# Nanobody recognition of peptidyl-tRNA hydrolase

Target, peptidyl-tRNA hydrolase from Bacillales: MTAPTRDIVQYYIVNTELGMSPGKIAAQVAHAATTMTLHCLLNDKSSHAVFQAWLNAGQKKIVLQGTEADLLRLSGEGYLSIRDAGHTEIPSGSLTVVVLPPADKEELRQVVGSFKLL

Starting nanobody (each chain is numbered sequentially): QVQLVESGGGLVQAGGSLRLACIASGRSISSYNMAWFRQAPGKEREFVAAISSDDGSTYYGESVKGRFTISRDNAKNTVYLQMNRLKPEDTAVYFCAAGPFVLLGGRIYGDPNFWGQGTQVTVSS

Modelled complex:
């Protein structure tokens, strides 16, 4: 019955407590985007319709800031998590980004609504 | 939250077999990719085997291919690792892992969200 908003977005939550430079943040978000895309296409066939709709609409991505505790909580809820390999300016294994699959923005409000833009 | 508990480890003679089980609680594992890793003393954790939640495809590390078999029983919320023709080099703590990590080309990309405490496998010569 409801005609939900078709604003399909992909959220990233970046760990701002790590003090990453802009270049490091960009690289970690790119890593998360690549890994989530592969997950949706190769390992989650049920997501294909939403994923294709998101691509057709311009693949909107929203990058938010979060604390270490926020990212740990989201990781414990089962969201895809990126940890740094230790080749750069932050400690090895640092939880840098949690990325959500593309979904209706309104449906994600309860998950990310308290986070601010990066 | 998902808790993973491994069992079935122990001491076995070279050439023998063991079957490990990983029992999940707190949430169904039917939507997660599942994997086994192992860690020998003084070595880094090594990928052993994985099974896709999507189509049940299985993946194996090169050193265990043809000897180990991963399987899942979603009704029992359990993943198994059948280990045959065991070698002393297989001696390690074996860990079960779960999450939305990527399985591609016999490799894992992304970090599993949930890990078990491990079960010891010791293969004597």

All structures and binding effects here are computed estimates that await experimental confirmation.

## 1. Positions 27 and 114

The nanobody mutations R to L at position 27 (CDR1) and F to L at position 114 (CDR3) are predicted to destabilize the complex greatly. In the starting design, R27 hydrogen-bonds to the backbone of target E77, and F114 rests against target G76 and G78. Leucine offers neither a side-chain donor nor a flat ring, so either loss could explain why the variant has no reliable binding mode.

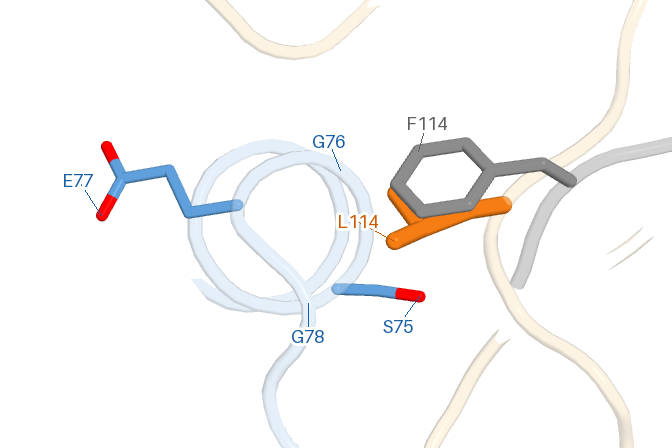
F to L at position 114 near target S75–G78, with the old side chain gray, the new one orange and the target blue. Dashes in these pictures mark polar contacts in a single prediction; the text goes by what most predictions agree on, which may be fewer bonds.

## 2. Position 54

D to E at position 54 (CDR2) has an essentially neutral predicted effect. Like aspartate, glutamate lies against target N43, D44 and K45 and hydrogen-bonds to the K45 backbone. Its charge comes close to that of target D44, apparently at little cost.

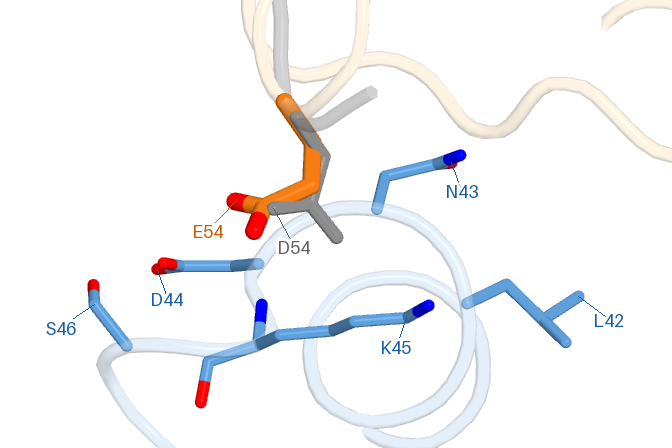
D to E at position 54, with target L42–S46.

## 3. Position 54

With D to Q at position 54, predicted stability hardly changes. The uncharged amide leaves target D44 and K45 and bonds to the backbone of target N43. Binder F101 replaces L103 in making a backbone bond to N43, and binder Q1 leaves target G76. Gains and losses seem to balance.

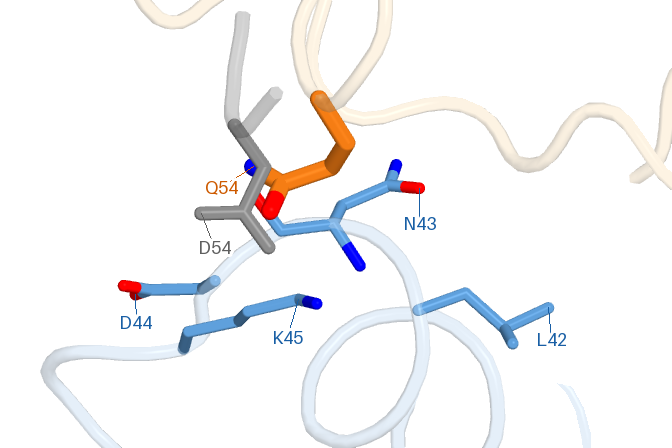
D to Q at position 54, with target L42–K45.

## 4. Position 53

For S to E at position 53 (CDR2), the predicted effect is negative. Serine only grazes target N43, and the glutamate variant cannot be placed reliably. A longer, acidic side chain may be hard to accommodate near target D44.

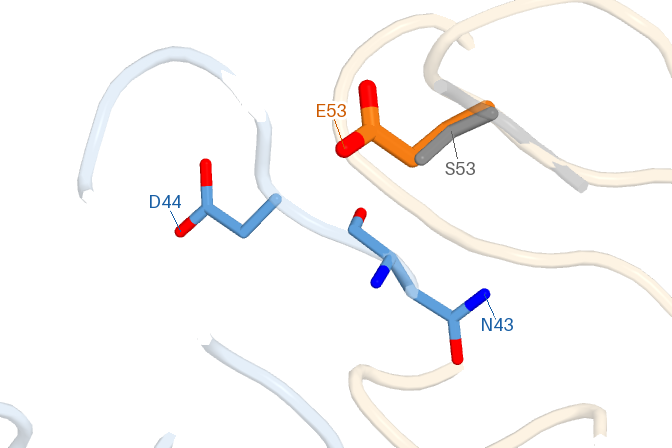
S to E at position 53, with target N43 and D44.

## 5. Position 54

D to S at position 54 is predicted to stabilize the complex, and this variant becomes the running best. Serine trades aspartate's contacts for a hydrogen bond to the backbone of target L42. Target N43 loses its bond to binder L103 but gains bonds to binder N33 and the backbones of P100 and F101. Since glutamine brings no benefit, serine's small size probably matters more than the removal of charge.

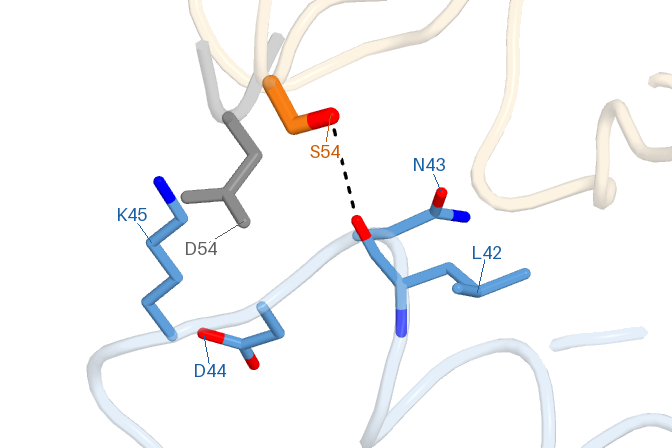
D to S at position 54, with target L42–K45.

## 6. Positions 33 and 113

Pairing N to R at position 33 (CDR1) with N to V at position 113 (CDR3) has a negative predicted effect. Arginine keeps a hydrogen bond to target N43, but valine cannot reproduce asparagine's bonds to the backbones of target S75 and Y79. Binder P100 also loses its bond to N43. The missing polar contacts are a plausible cause, though neither mutation is tested alone.

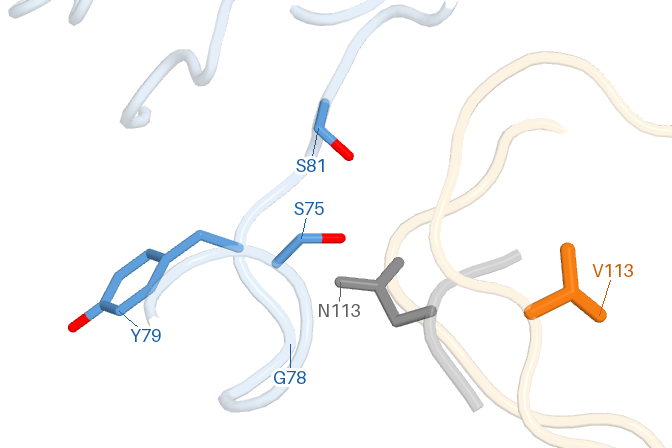
N to V at position 113, with target S75, G78, Y79 and S81.

## 7. Position 102

V to F at position 102 (CDR3) is predicted to destabilize the complex severely. Valine fits against the target helix at L38 and H39, whereas phenylalanine yields no dependable binding mode. The ring is probably too bulky for this site.

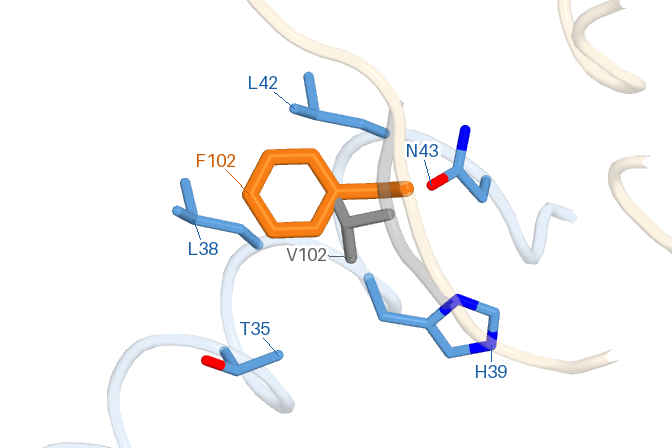
V to F at position 102, with target T35, L38, H39, L42 and N43.

## 8. Position 32

The predicted effect of Y to E at position 32 (CDR1) is negative. Tyrosine merely brushes target G78, and glutamate makes no lasting contact. Yet binder N33, P100 and F101 all lose their bonds to target N43, while L103 regains one. The ring may help position the binder's loops.

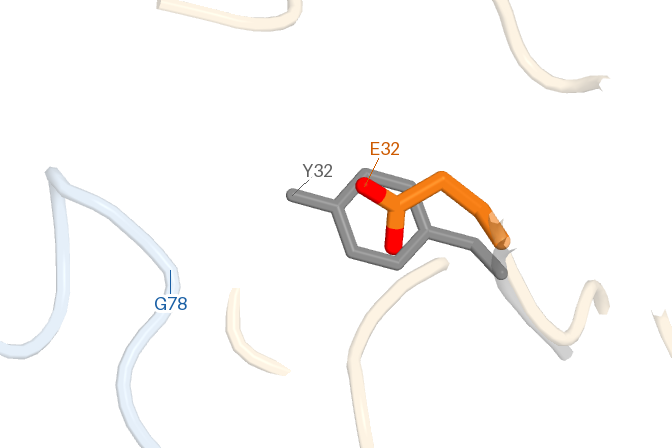
Y to E at position 32, with target G78.

## 9. Positions 52 and 111

S to R at position 52 (CDR2), together with D to W at position 111 (CDR3), is predicted to stabilize the complex and gives a new running best. Arginine just reaches target L42 and N43, where serine has no steady contact. Tryptophan, like aspartate, pairs backbone to backbone with target S81 and lies against target R83. Its broad ring could suit that arginine, but the two contributions cannot be separated.

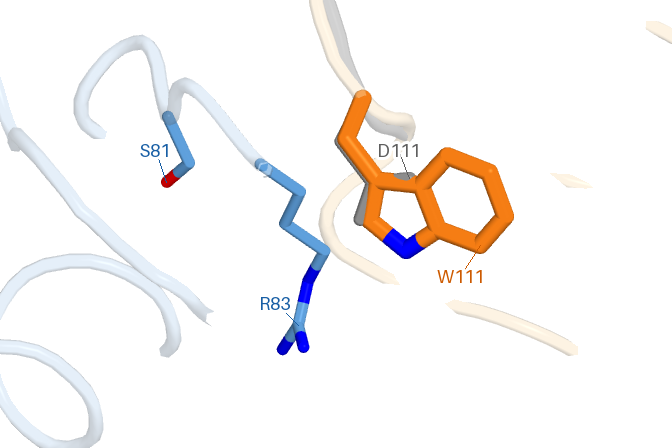
D to W at position 111, with target S81 and R83.

## 10. Position 32

Y to F at position 32 leaves predicted stability about level. The ring still skims target G78, though no longer E77, suggesting that the hydroxyl is dispensable. The running best keeps tyrosine.

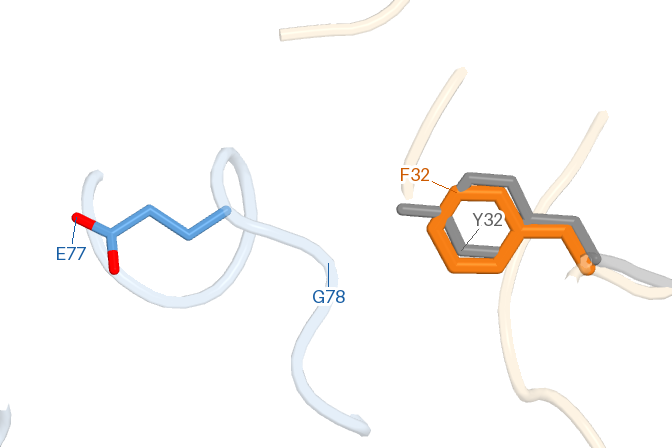
Y to F at position 32, with target E77 and G78.

## 11. Positions 30 and 31

For S to N at position 30 and S to K at position 31, both in CDR1, the predicted effect is positive. Both are carried into the running best. Neither position touches the target consistently, before or after, so contacts do not explain the gain.

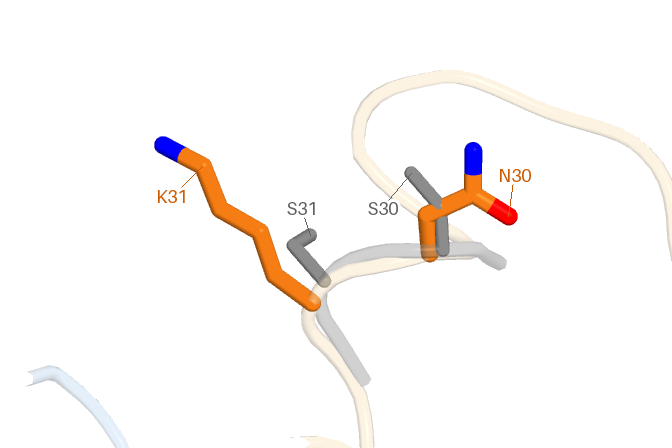
S to N at position 30 and S to K at position 31, with no target residue near enough to draw.

## 12. Positions 32 and 113

Y to T at position 32 with N to S at position 113 has a strongly negative predicted effect. Threonine loses tyrosine's light contact with target E77 and G78. Serine still touches G78 and bonds to the backbone of target Y79, but no longer to S75. Binder R52 also leaves target L42, and P100 loses its bond to target N43. Both the missing ring and the shorter polar side chain may contribute.

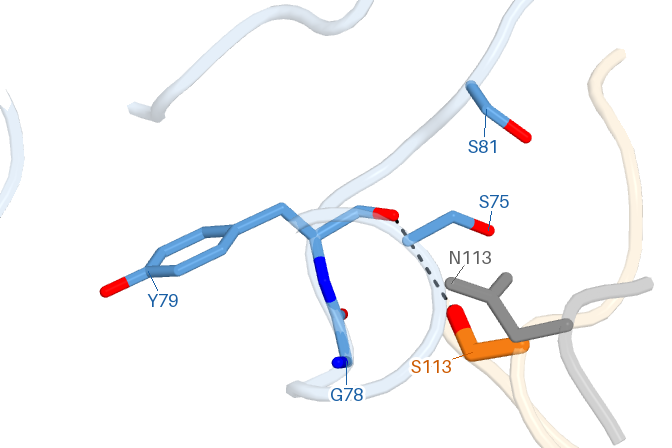
N to S at position 113, with target S75, G78, Y79 and S81.

## 13. Positions 101 and 114

Together, F to H at position 101 (CDR3) and F to E at position 114 are predicted to destabilize the complex sharply. No trustworthy binding mode remains. In the running best, F101 bonds through its backbone to target N43, and F114 covers target G76 and G78. Both replacements are more polar, and glutamate may be unwelcome near target E77.

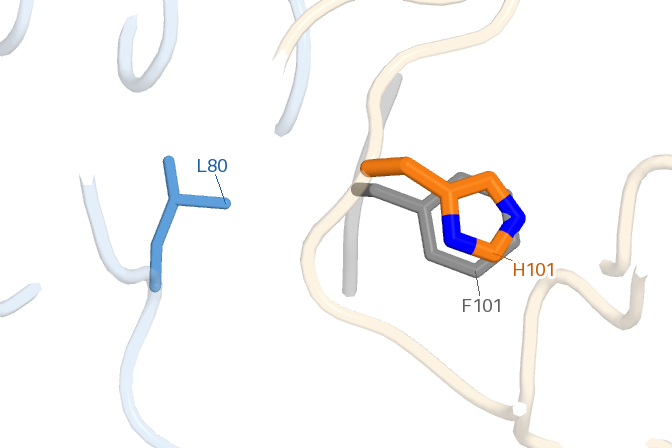
F to H at position 101 near target L80, with the variant laid onto the earlier design's pose.

## 14. Positions 111 and 114

The predicted effect is strongly negative for W to Y at position 111 combined with F to R at position 114. The variant has no reliable placement. Tyrosine offers target R83 a smaller ring, and arginine puts a flexible, charged chain where phenylalanine covers the target glycines. Either could be responsible.

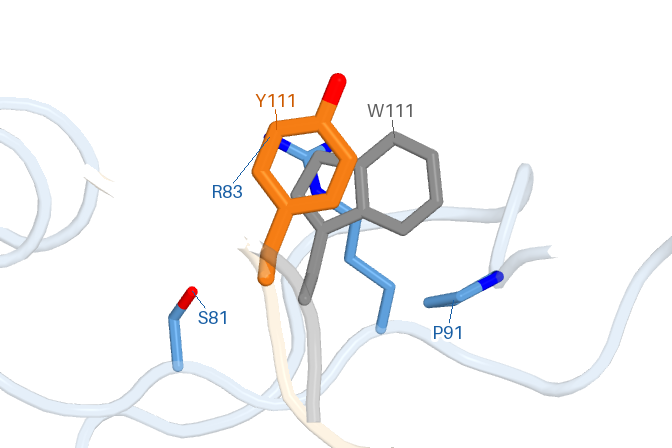
W to Y at position 111, with target S81, R83 and P91.

## 15. Positions 52 and 111

R to N at position 52 with W to D at position 111 is predicted to destabilize the complex substantially. Asparagine only grazes target L42, against which arginine now packs. Aspartate still touches target R83 but loses the backbone pairing with S81. Binder P100 and F101 lose their bonds to target N43, and L104 leaves target L38, although R27 regains its bond to target E77. The larger pair appears to support the wider interface.

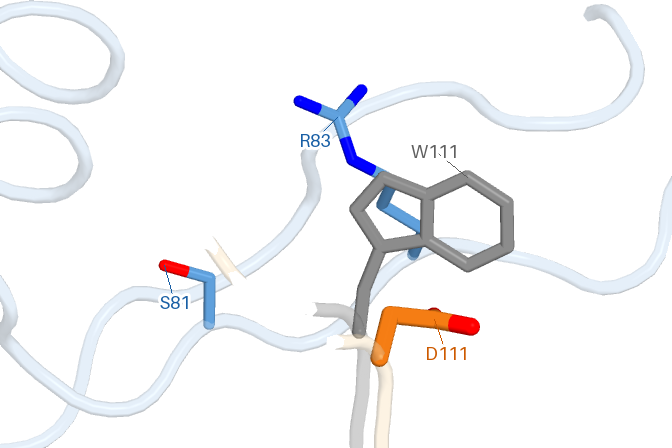
W to D at position 111, with target S81 and R83.

## 16. Position 101

F to V at position 101 has a large negative predicted effect. The backbone bond to target N43 survives, so the contacts leave the loss unexplained. The ring may support the shape of CDR3.

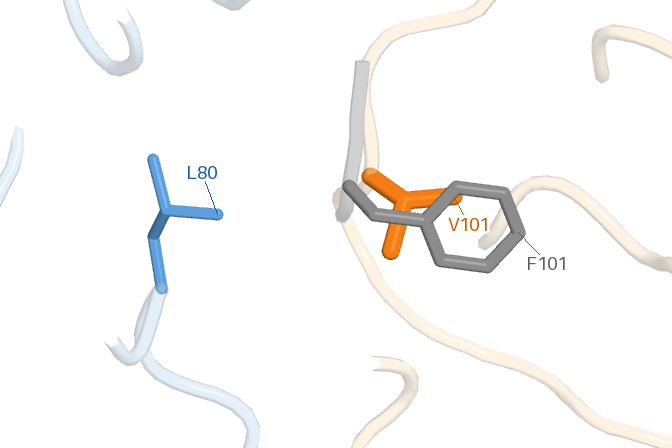
F to V at position 101, with target L80.

## What the target favors

The best design overall is variant 11, carrying N30, K31, R52, S54 and W111. Its modelled interface is confident, and its predicted binding is far better than the starting design's.

Final nanobody: QVQLVESGGGLVQAGGSLRLACIASGRSINKYNMAWFRQAPGKEREFVAAIRSSDGSTYYGESVKGRFTISRDNAKNTVYLQMNRLKPEDTAVYFCAAGPFVLLGGRIYGWPNFWGQGTQVTVSS

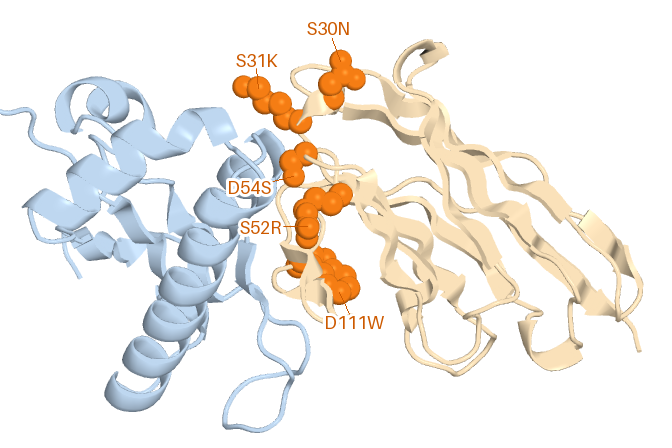
The final complex, with the target pale blue, the binder pale orange and side chains that differ from the start as orange spheres.

Along the target's T35–N43 helix, the predictions favor compact hydrophobic packing from binder V102, alongside L104, and a small polar residue at binder position 54. Target N43 is a hydrogen-bonding hub for binder N33 and the backbones of P100 and F101.

Along target S75–R83, they favor asparagine at binder position 113 to bond to the backbone, and phenylalanine at 114 to cover the glycines. Tryptophan at 111 lies against target R83 and is favored jointly with R52, which meets target L42. The evidence for these positions comes only from paired mutations, as does that for N30 and K31.

The predictions also favor keeping binder position 32 aromatic and 101 phenylalanine, despite their sparse side-chain contacts with the target. They argue against a bulky ring at 102, glutamate at 32 or 53, and valine at 101.